Single edits to a nanobody against a Bifidobacterium hydrolase

The target was a haloacid dehalogenase-like hydrolase from Bifidobacterium.

Target sequence, possibly one domain of the protein: MARYDAVFFDLYGTLIDIRTDEWSQAAWEALRVALNDAGAGYADGDEAKRRFDEELAREMSGHEDDRWYEPEYIPVYQRMLAAHGVDADESTARAIGWVFRHSTTSLFRLYPGVLELLEALGKAGIRTVLVSNAQSSFTRPELALLGLDKALDRILISSEEGTRKPGPKLFELALRREGIDAKRAVMVGNDTTCDIAGAASAGIDGIYLHTEISPESDPDECPQALLSCKGADYGAVLDFVLGRD

Starting nanobody, numbered sequentially along the chain like the target: EVQLVESGGGLVQPGGSLRLSCAASGRITDNTPMAWYRQAPGKGRELVAGILNEDVIRYADSVKGRFTISRDNAKNTLYLQMNSLRPEDTAVYYCAASPSWYLVMYNTDDDDYLYWGQGTLVTVSS

Predicted complex (target, then binder):
Amino acid sequence: MARYDAVFFDLYGTLIDIRTDEWSQAAWEALRVALNDAGAGYADGDEAKRRFDEELAREMSGHEDDRWYEPEYIPVYQRMLAAHGVDADESTARAIGWVFRHSTTSLFRLYPGVLELLEALGKAGIRTVLVSNAQSSFTRPELALLGLDKALDRILISSEEGTRKPGPKLFELALRREGIDAKRAVMVGNDTTCDIAGAASAGIDGIYLHTEISPESDPDECPQALLSCKGADYGAVLDFVLGRD
Amino acid sequence: EVQLVESGGGLVQPGGSLRLSCAASGRITDNTPMAWYRQAPGKGRELVAGILNEDVIRYADSVKGRFTISRDNAKNTLYLQMNSLRPEDTAVYYCAASPSWYLVMYNTDDDDYLYWGQGTLVTVSS
């Protein structure tokens, strides 16, 4: 008898080994070029970045009292184009966001063993649910490129849901959509605050993976987690979930 | 590549004033969102004020009207002018920066992209 009916997963630093640099001037220049290819007239990457941040601040307006609010960047790209007379659909805005994201990225791969873990959980009748703080225009293409969109049973992205970890709402939404009690789910993540403490605030057990992407201040072992692993030890995760420890 | 160094903390009586400074270097430009956060003993870090530019500034309700955030682009330095100080303002004050306005304004506990200084202690006590 497995300990859980569902495993909730963090994405970056838990399933995906990734390196991004949003400070990159080249990435903001790539955003400018993409906007201008769509009909805008931004002079340089610095102007594009300044306008992005201003339109994002406008998107955040009215949500000041929601500590865990997560904006969607798609309307921001649309308003940046509208400022230059371009009426862009969602598809165009998503493509522009992806150009920026791709330009920030220098490493992008699955950790070894991810697909095998997801398959093994599926064969055991255990649901696999992604619960990620992310932007849909970045993350949906990434999931598709790595085959995770077909390997996972359910995908929750904070920007699509308007709320982020460590707030309890995203976890509670995952439980409601799966139709399970909190005690029948376990959260696997690499962030002691965002994943482990966040899940605990919704009554969900935690398994901690200390990876290279874990926050620098996070310890090798998380006392609040039921299991702490060095790196992405999916064998240990599987054994624990199946009750083989 | 990003370095933030705070200064200007100290002991001050209620009703007094202090000016905090944060010297920035590396990738930080006049286009970089920046903020002051503070952490009182036994509490989490909380936003005090954030600045994108002179037209986009945000203050926590608890400091509005008493604190002023500003930046000197020529010196690449962020300031926090703190007036009418109260005992509840006692905290370690941190300078923060990110390429993203969202992360600067709403990232209290949960993002790898926010850079922090070492902090400077402000004590408001008679």

All structures and effects on binding were computed with a model rather than measured.

The first mutant carried S98G in the nanobody's CDR3, and predicted binding to the target improved. Serine had only grazed target W23, and glycine did the same. The differences lay elsewhere: the backbone of binder W101 gained a hydrogen bond to target D53, while binder D61 came near the like-charged target D65. Removing the side chain may have let the loop settle into a better shape, outweighing any repulsion. This mutant became the incumbent, the best design so far and the base for further edits.

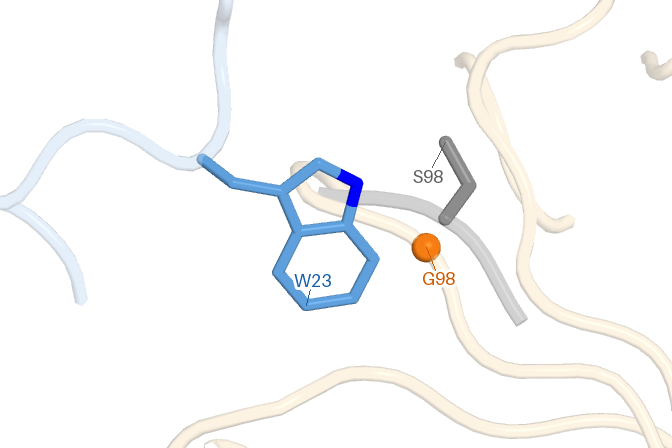
S98G beside target W23, with the old side chain in gray, the new residue in orange and the target in blue. The close-ups each come from a single predicted structure, whose polar contacts are dashed; only those that persist from model to model count as bonds in the text.

With P99I, also in CDR3, binding was predicted to be far poorer. Proline had rested against target E22 and W23, with its backbone hydrogen-bonded to target K49. The isoleucine mutant could not be placed reliably on the target, so there were no new contacts to compare. The loop may have depended on the shape or stiffness of the proline ring, and P99 stayed.

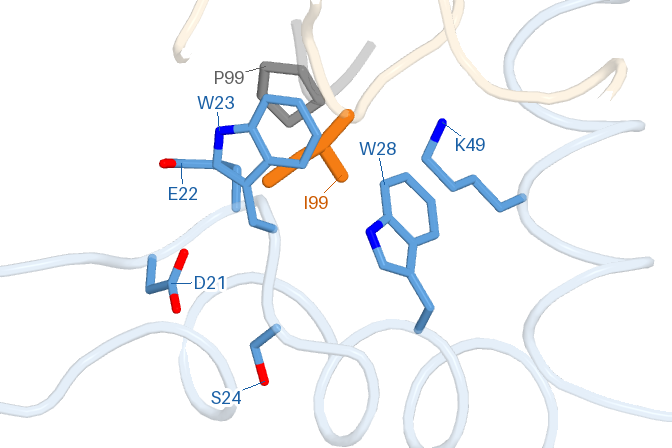
P99I laid onto the earlier design's pose, near target E22, W23, W28 and K49.

I28Y, placed in the incumbent's CDR1, shifted predicted binding sharply for the worse. Isoleucine had leaned on target W23, whereas tyrosine left the model without a trustworthy binding mode. A larger aromatic side chain was perhaps hard to fit beside that tryptophan. The edit was dropped.

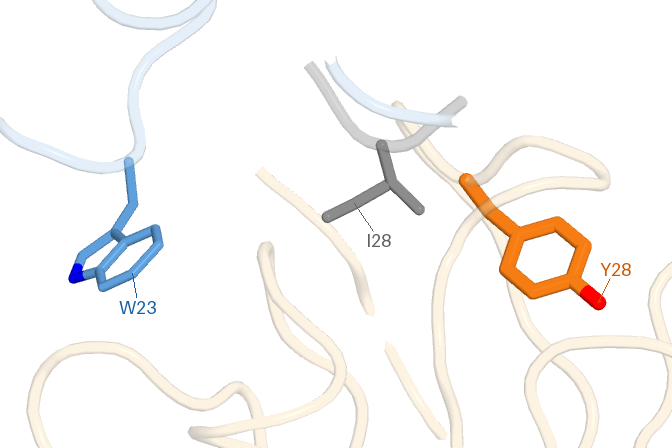
I28Y beside target W23.

Predicted affinity after P99R stood far below that of the incumbent. In place of proline's contacts with target E22, W23 and K49, there was no dependable complex to inspect. Arginine might look like a partner for the acidic E22, but a long, flexible chain was apparently no substitute for the compact ring. The incumbent still carried only S98G.

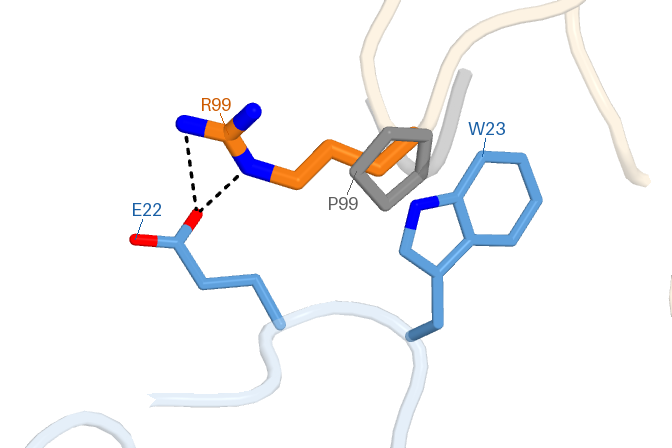
P99R with target E22 and W23.

Under D112W in CDR3, modelled binding was severely impaired. Aspartate had made only glancing contact with target S214, P215 and E216, and the tryptophan mutant had no convincing placement. Such light contacts did not explain so large a loss, though the site may have lacked room for an indole, or the aspartate may have supported the loop's shape. D112 was retained.

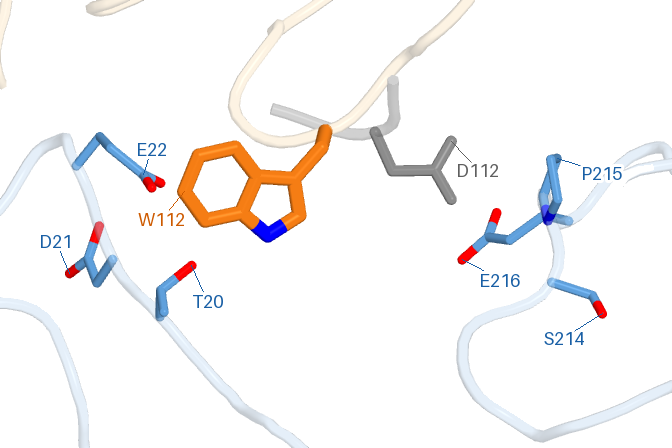
D112W laid onto the earlier design's pose, with target T20, D21, E22, S214, P215 and E216.

When Y102V was made in CDR3, binding was expected to be much poorer. Tyrosine had lain against target L56, M60, E70 and P71 and formed hydrogen bonds to target E70 and R164. With valine, the position of the nanobody became uncertain. A short, branched side chain probably could not span this broad patch, and it had no hydroxyl to offer. The incumbent was unchanged.

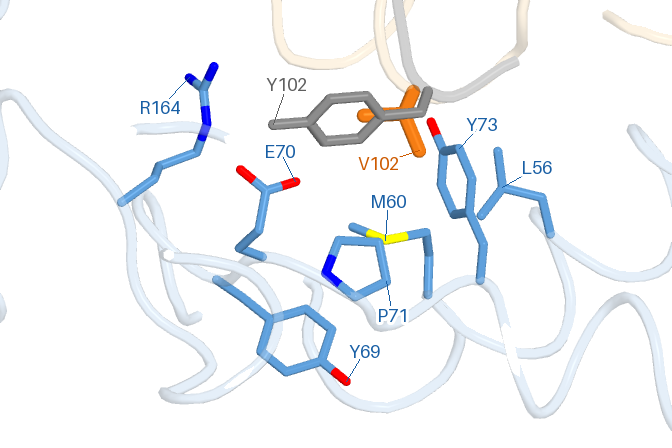
Y102V among target L56, M60, E70, P71 and R164.

Y113K, introduced into the incumbent's CDR3, shifted predicted binding strongly for the better. Tyrosine had contributed only a backbone hydrogen bond to target W23. Lysine kept that bond, lay along target E22 and formed a salt bridge with it, and hydrogen-bonded to both the side chain and the backbone of target T20. A flexible chain ending in a positive amine seemed well matched to this polar, acidic loop.

Elsewhere, binder L103 also came against target E22, and binder D61 was no longer close to target D65. There were apparent costs too: binder D109 approached the like-charged target D191, and binder Y102 lost its contact with target L56 and its hydrogen bond to target R164. The new incumbent carried S98G and Y113K.

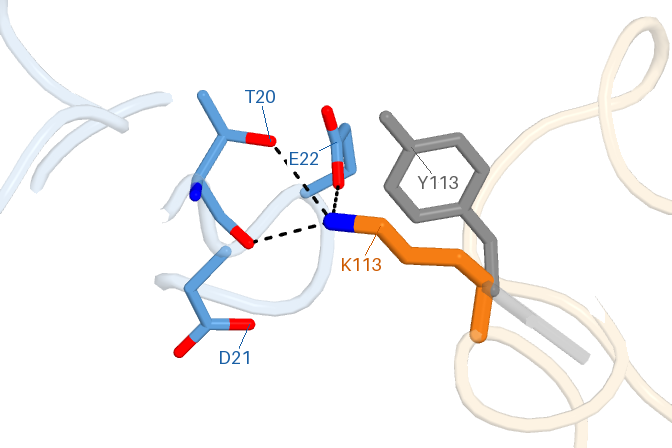
Y113K with target T20, D21 and E22.

Computed affinity after I28Y, now tried on this new background, stood below that of the incumbent. This time a complex could be examined, and tyrosine made no consistent target contact where isoleucine had met target W23. Binder V2 picked up contact with W23, binder R27 formed a salt bridge to target D21, and binder N31 traded its backbone hydrogen bond to target K49 for a hydrogen bond to target R50. Binder L103 also came off target E22. The new contacts apparently did not repay the losses, so I28 stayed.

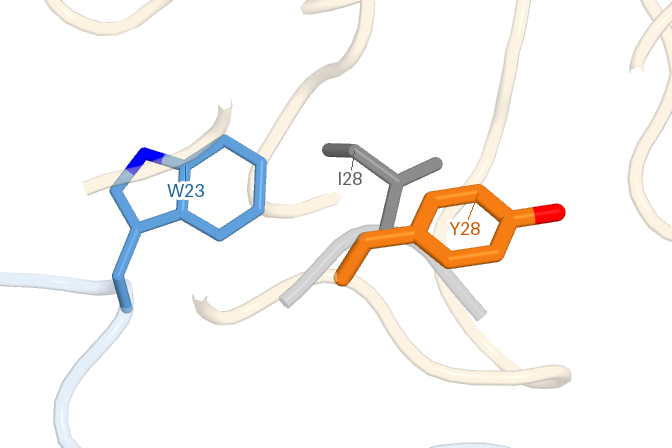
I28Y and target W23 in close-up.

Predicted binding under L52V in CDR2 was heavily impaired. Leucine had covered both D53 and E54 on a target helix, while valine reached only D53. Binder V56 gained contact with target E54, but binder L103 lost its contact with target E22. Acidic side chains have nonpolar stems, and leucine's extra length was plausibly needed to lie across them. The edit was not kept.

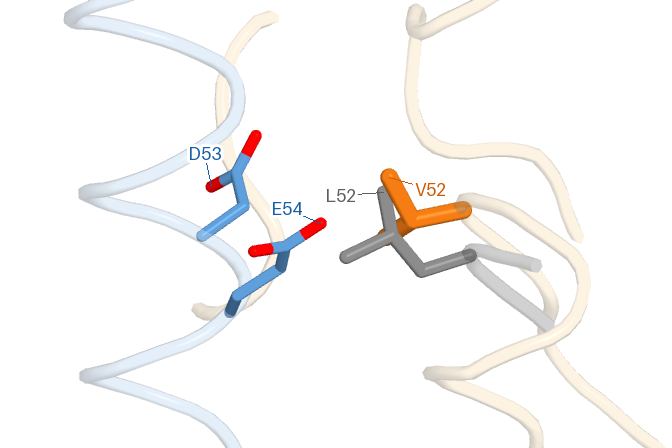
L52V with target D53 and E54.

With P99G, binding was expected to be far poorer. Glycine preserved the backbone hydrogen bond to target K49 but gave up the ring's packing against target E22 and W23. The disturbance spread: binder K113 lost its hydrogen bonds to the backbone of target T20 and to target W23, and binder L103 left E22, although binder R27 gained a salt bridge to target D21. Since branched, charged and minimal replacements had all fared badly, proline probably supplied both a close fit and a backbone restraint that positioned its neighbors. It remained in the incumbent.

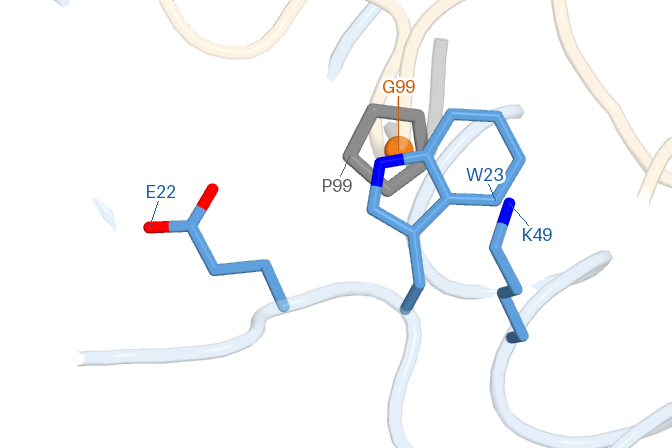
P99G with target E22, W23 and K49.

G98W, placed in the incumbent, produced a large unfavorable shift in modelled binding. Glycine had only brushed target W23, and tryptophan yielded no reliable arrangement of the two proteins. Together with the earlier preference for glycine over serine, this suggested that position 98 needed minimal bulk or glycine's backbone freedom. G98 was kept.

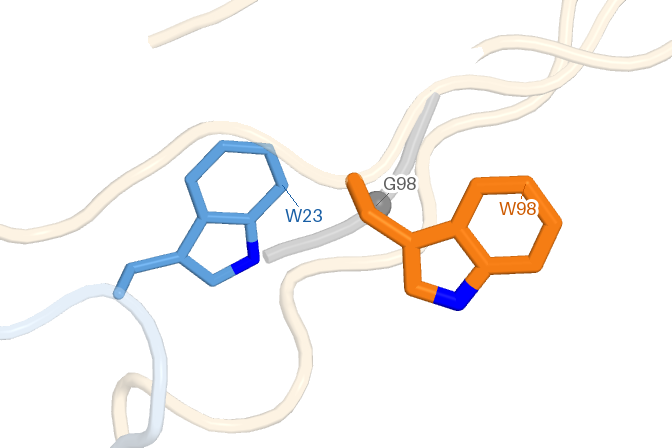
G98W laid onto the earlier design's pose, beside target W23.

Predicted affinity after L103I in CDR3 stood about level with that of the incumbent. Isoleucine sat against target E22 as leucine had, and binder V56 gained a contact with target A57 without clear benefit. The two isomers seemed able to do the same job, and the incumbent kept its leucine.

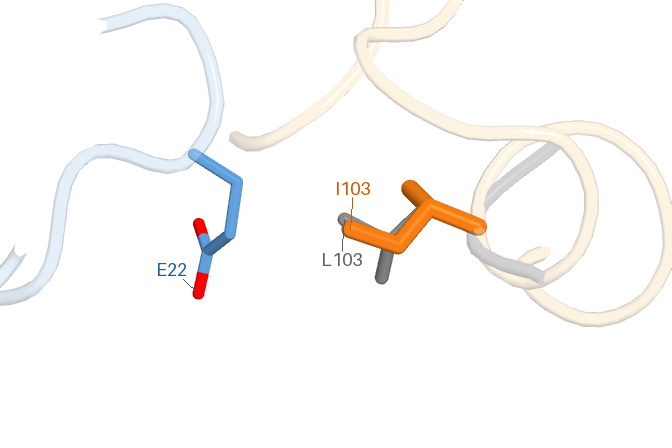
L103I beside target E22.

Under S100T in CDR3, computed binding improved. Serine had scarcely reached target D53, whereas threonine nestled against target W28 and F52, both on helices. Threonine keeps the hydroxyl and adds a methyl group, which likely gave these aromatic rings a small nonpolar surface to meet. S100T joined S98G and Y113K in the incumbent.

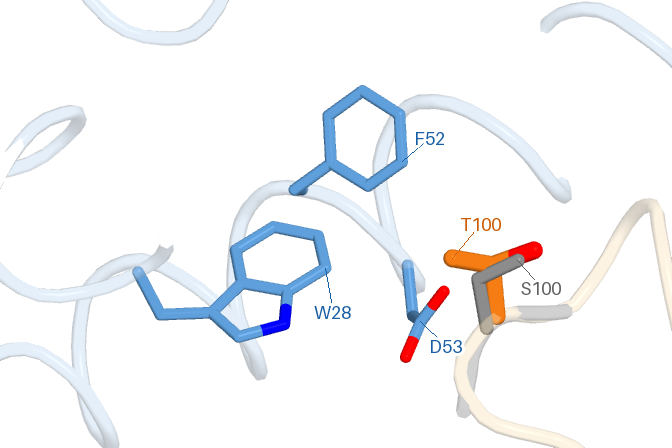
S100T with target W28, F52 and D53.

When Y102L was made, binding was predicted to be poorer. In this incumbent, tyrosine hydrogen-bonded to target E70 and rested on target E70, P71 and Y73. Leucine kept P71 and Y73 and added target L56 and M60, but lost E70 altogether, and binder L103 again left target E22. As with valine, a purely aliphatic side chain fell short, suggesting that the ring, the hydroxyl or both mattered. Y102 stayed.

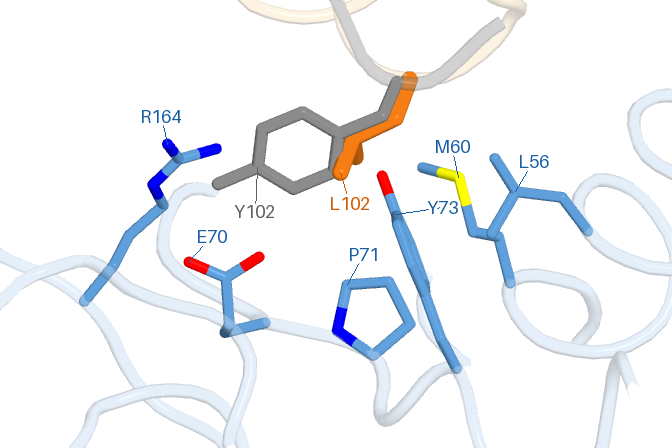
Y102L among target L56, M60, E70, P71 and Y73.

The best design overall combined S98G, S100T and Y113K. Its predicted binding was far better than that of the starting nanobody, and its interface was modelled with confidence.

Final sequence: EVQLVESGGGLVQPGGSLRLSCAASGRITDNTPMAWYRQAPGKGRELVAGILNEDVIRYADSVKGRFTISRDNAKNTLYLQMNSLRPEDTAVYYCAAGPTWYLVMYNTDDDDKLYWGQGTLVTVSS

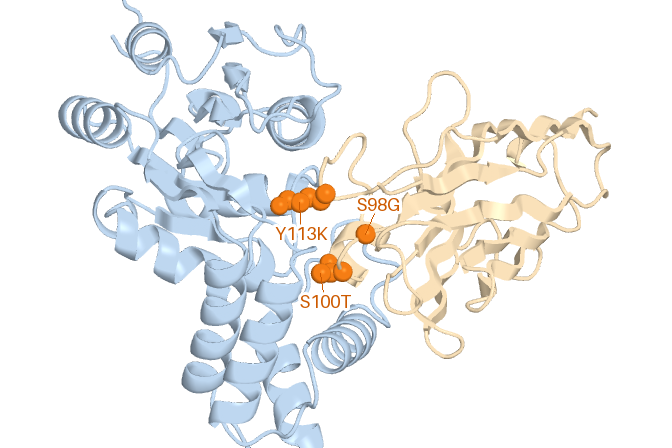
The whole final complex, with the target in pale blue, the binder in pale orange and the side chains that differ from the start as orange spheres.

Taken together, the predictions favored a binder that held the target's T20 to W23 stretch and the neighboring helical surface, mainly through CDR3. On the binder, that meant lysine at 113 for target T20 and E22, proline at 99 against target E22 and W23, glycine at 98, and threonine at 100 for target W28 and F52. They also favored tyrosine at 102 for target E70, P71 and Y73, isoleucine at 28 against target W23, and leucine at 52 across target D53 and E54, while position 103 accepted leucine or isoleucine. Binder R27, N31, T32, N53, W101, Y106 and Y115 completed the modelled interface but were never edited, so their preferences remained unknown.

The predictions argued against replacing binder P99, shortening L52, making Y102 aliphatic, or putting large aromatics at 28, 98 or 112. The favored edits all came at positions where the original side chain did little at the interface, and they supplied backbone freedom, a complementary charge or a single methyl group.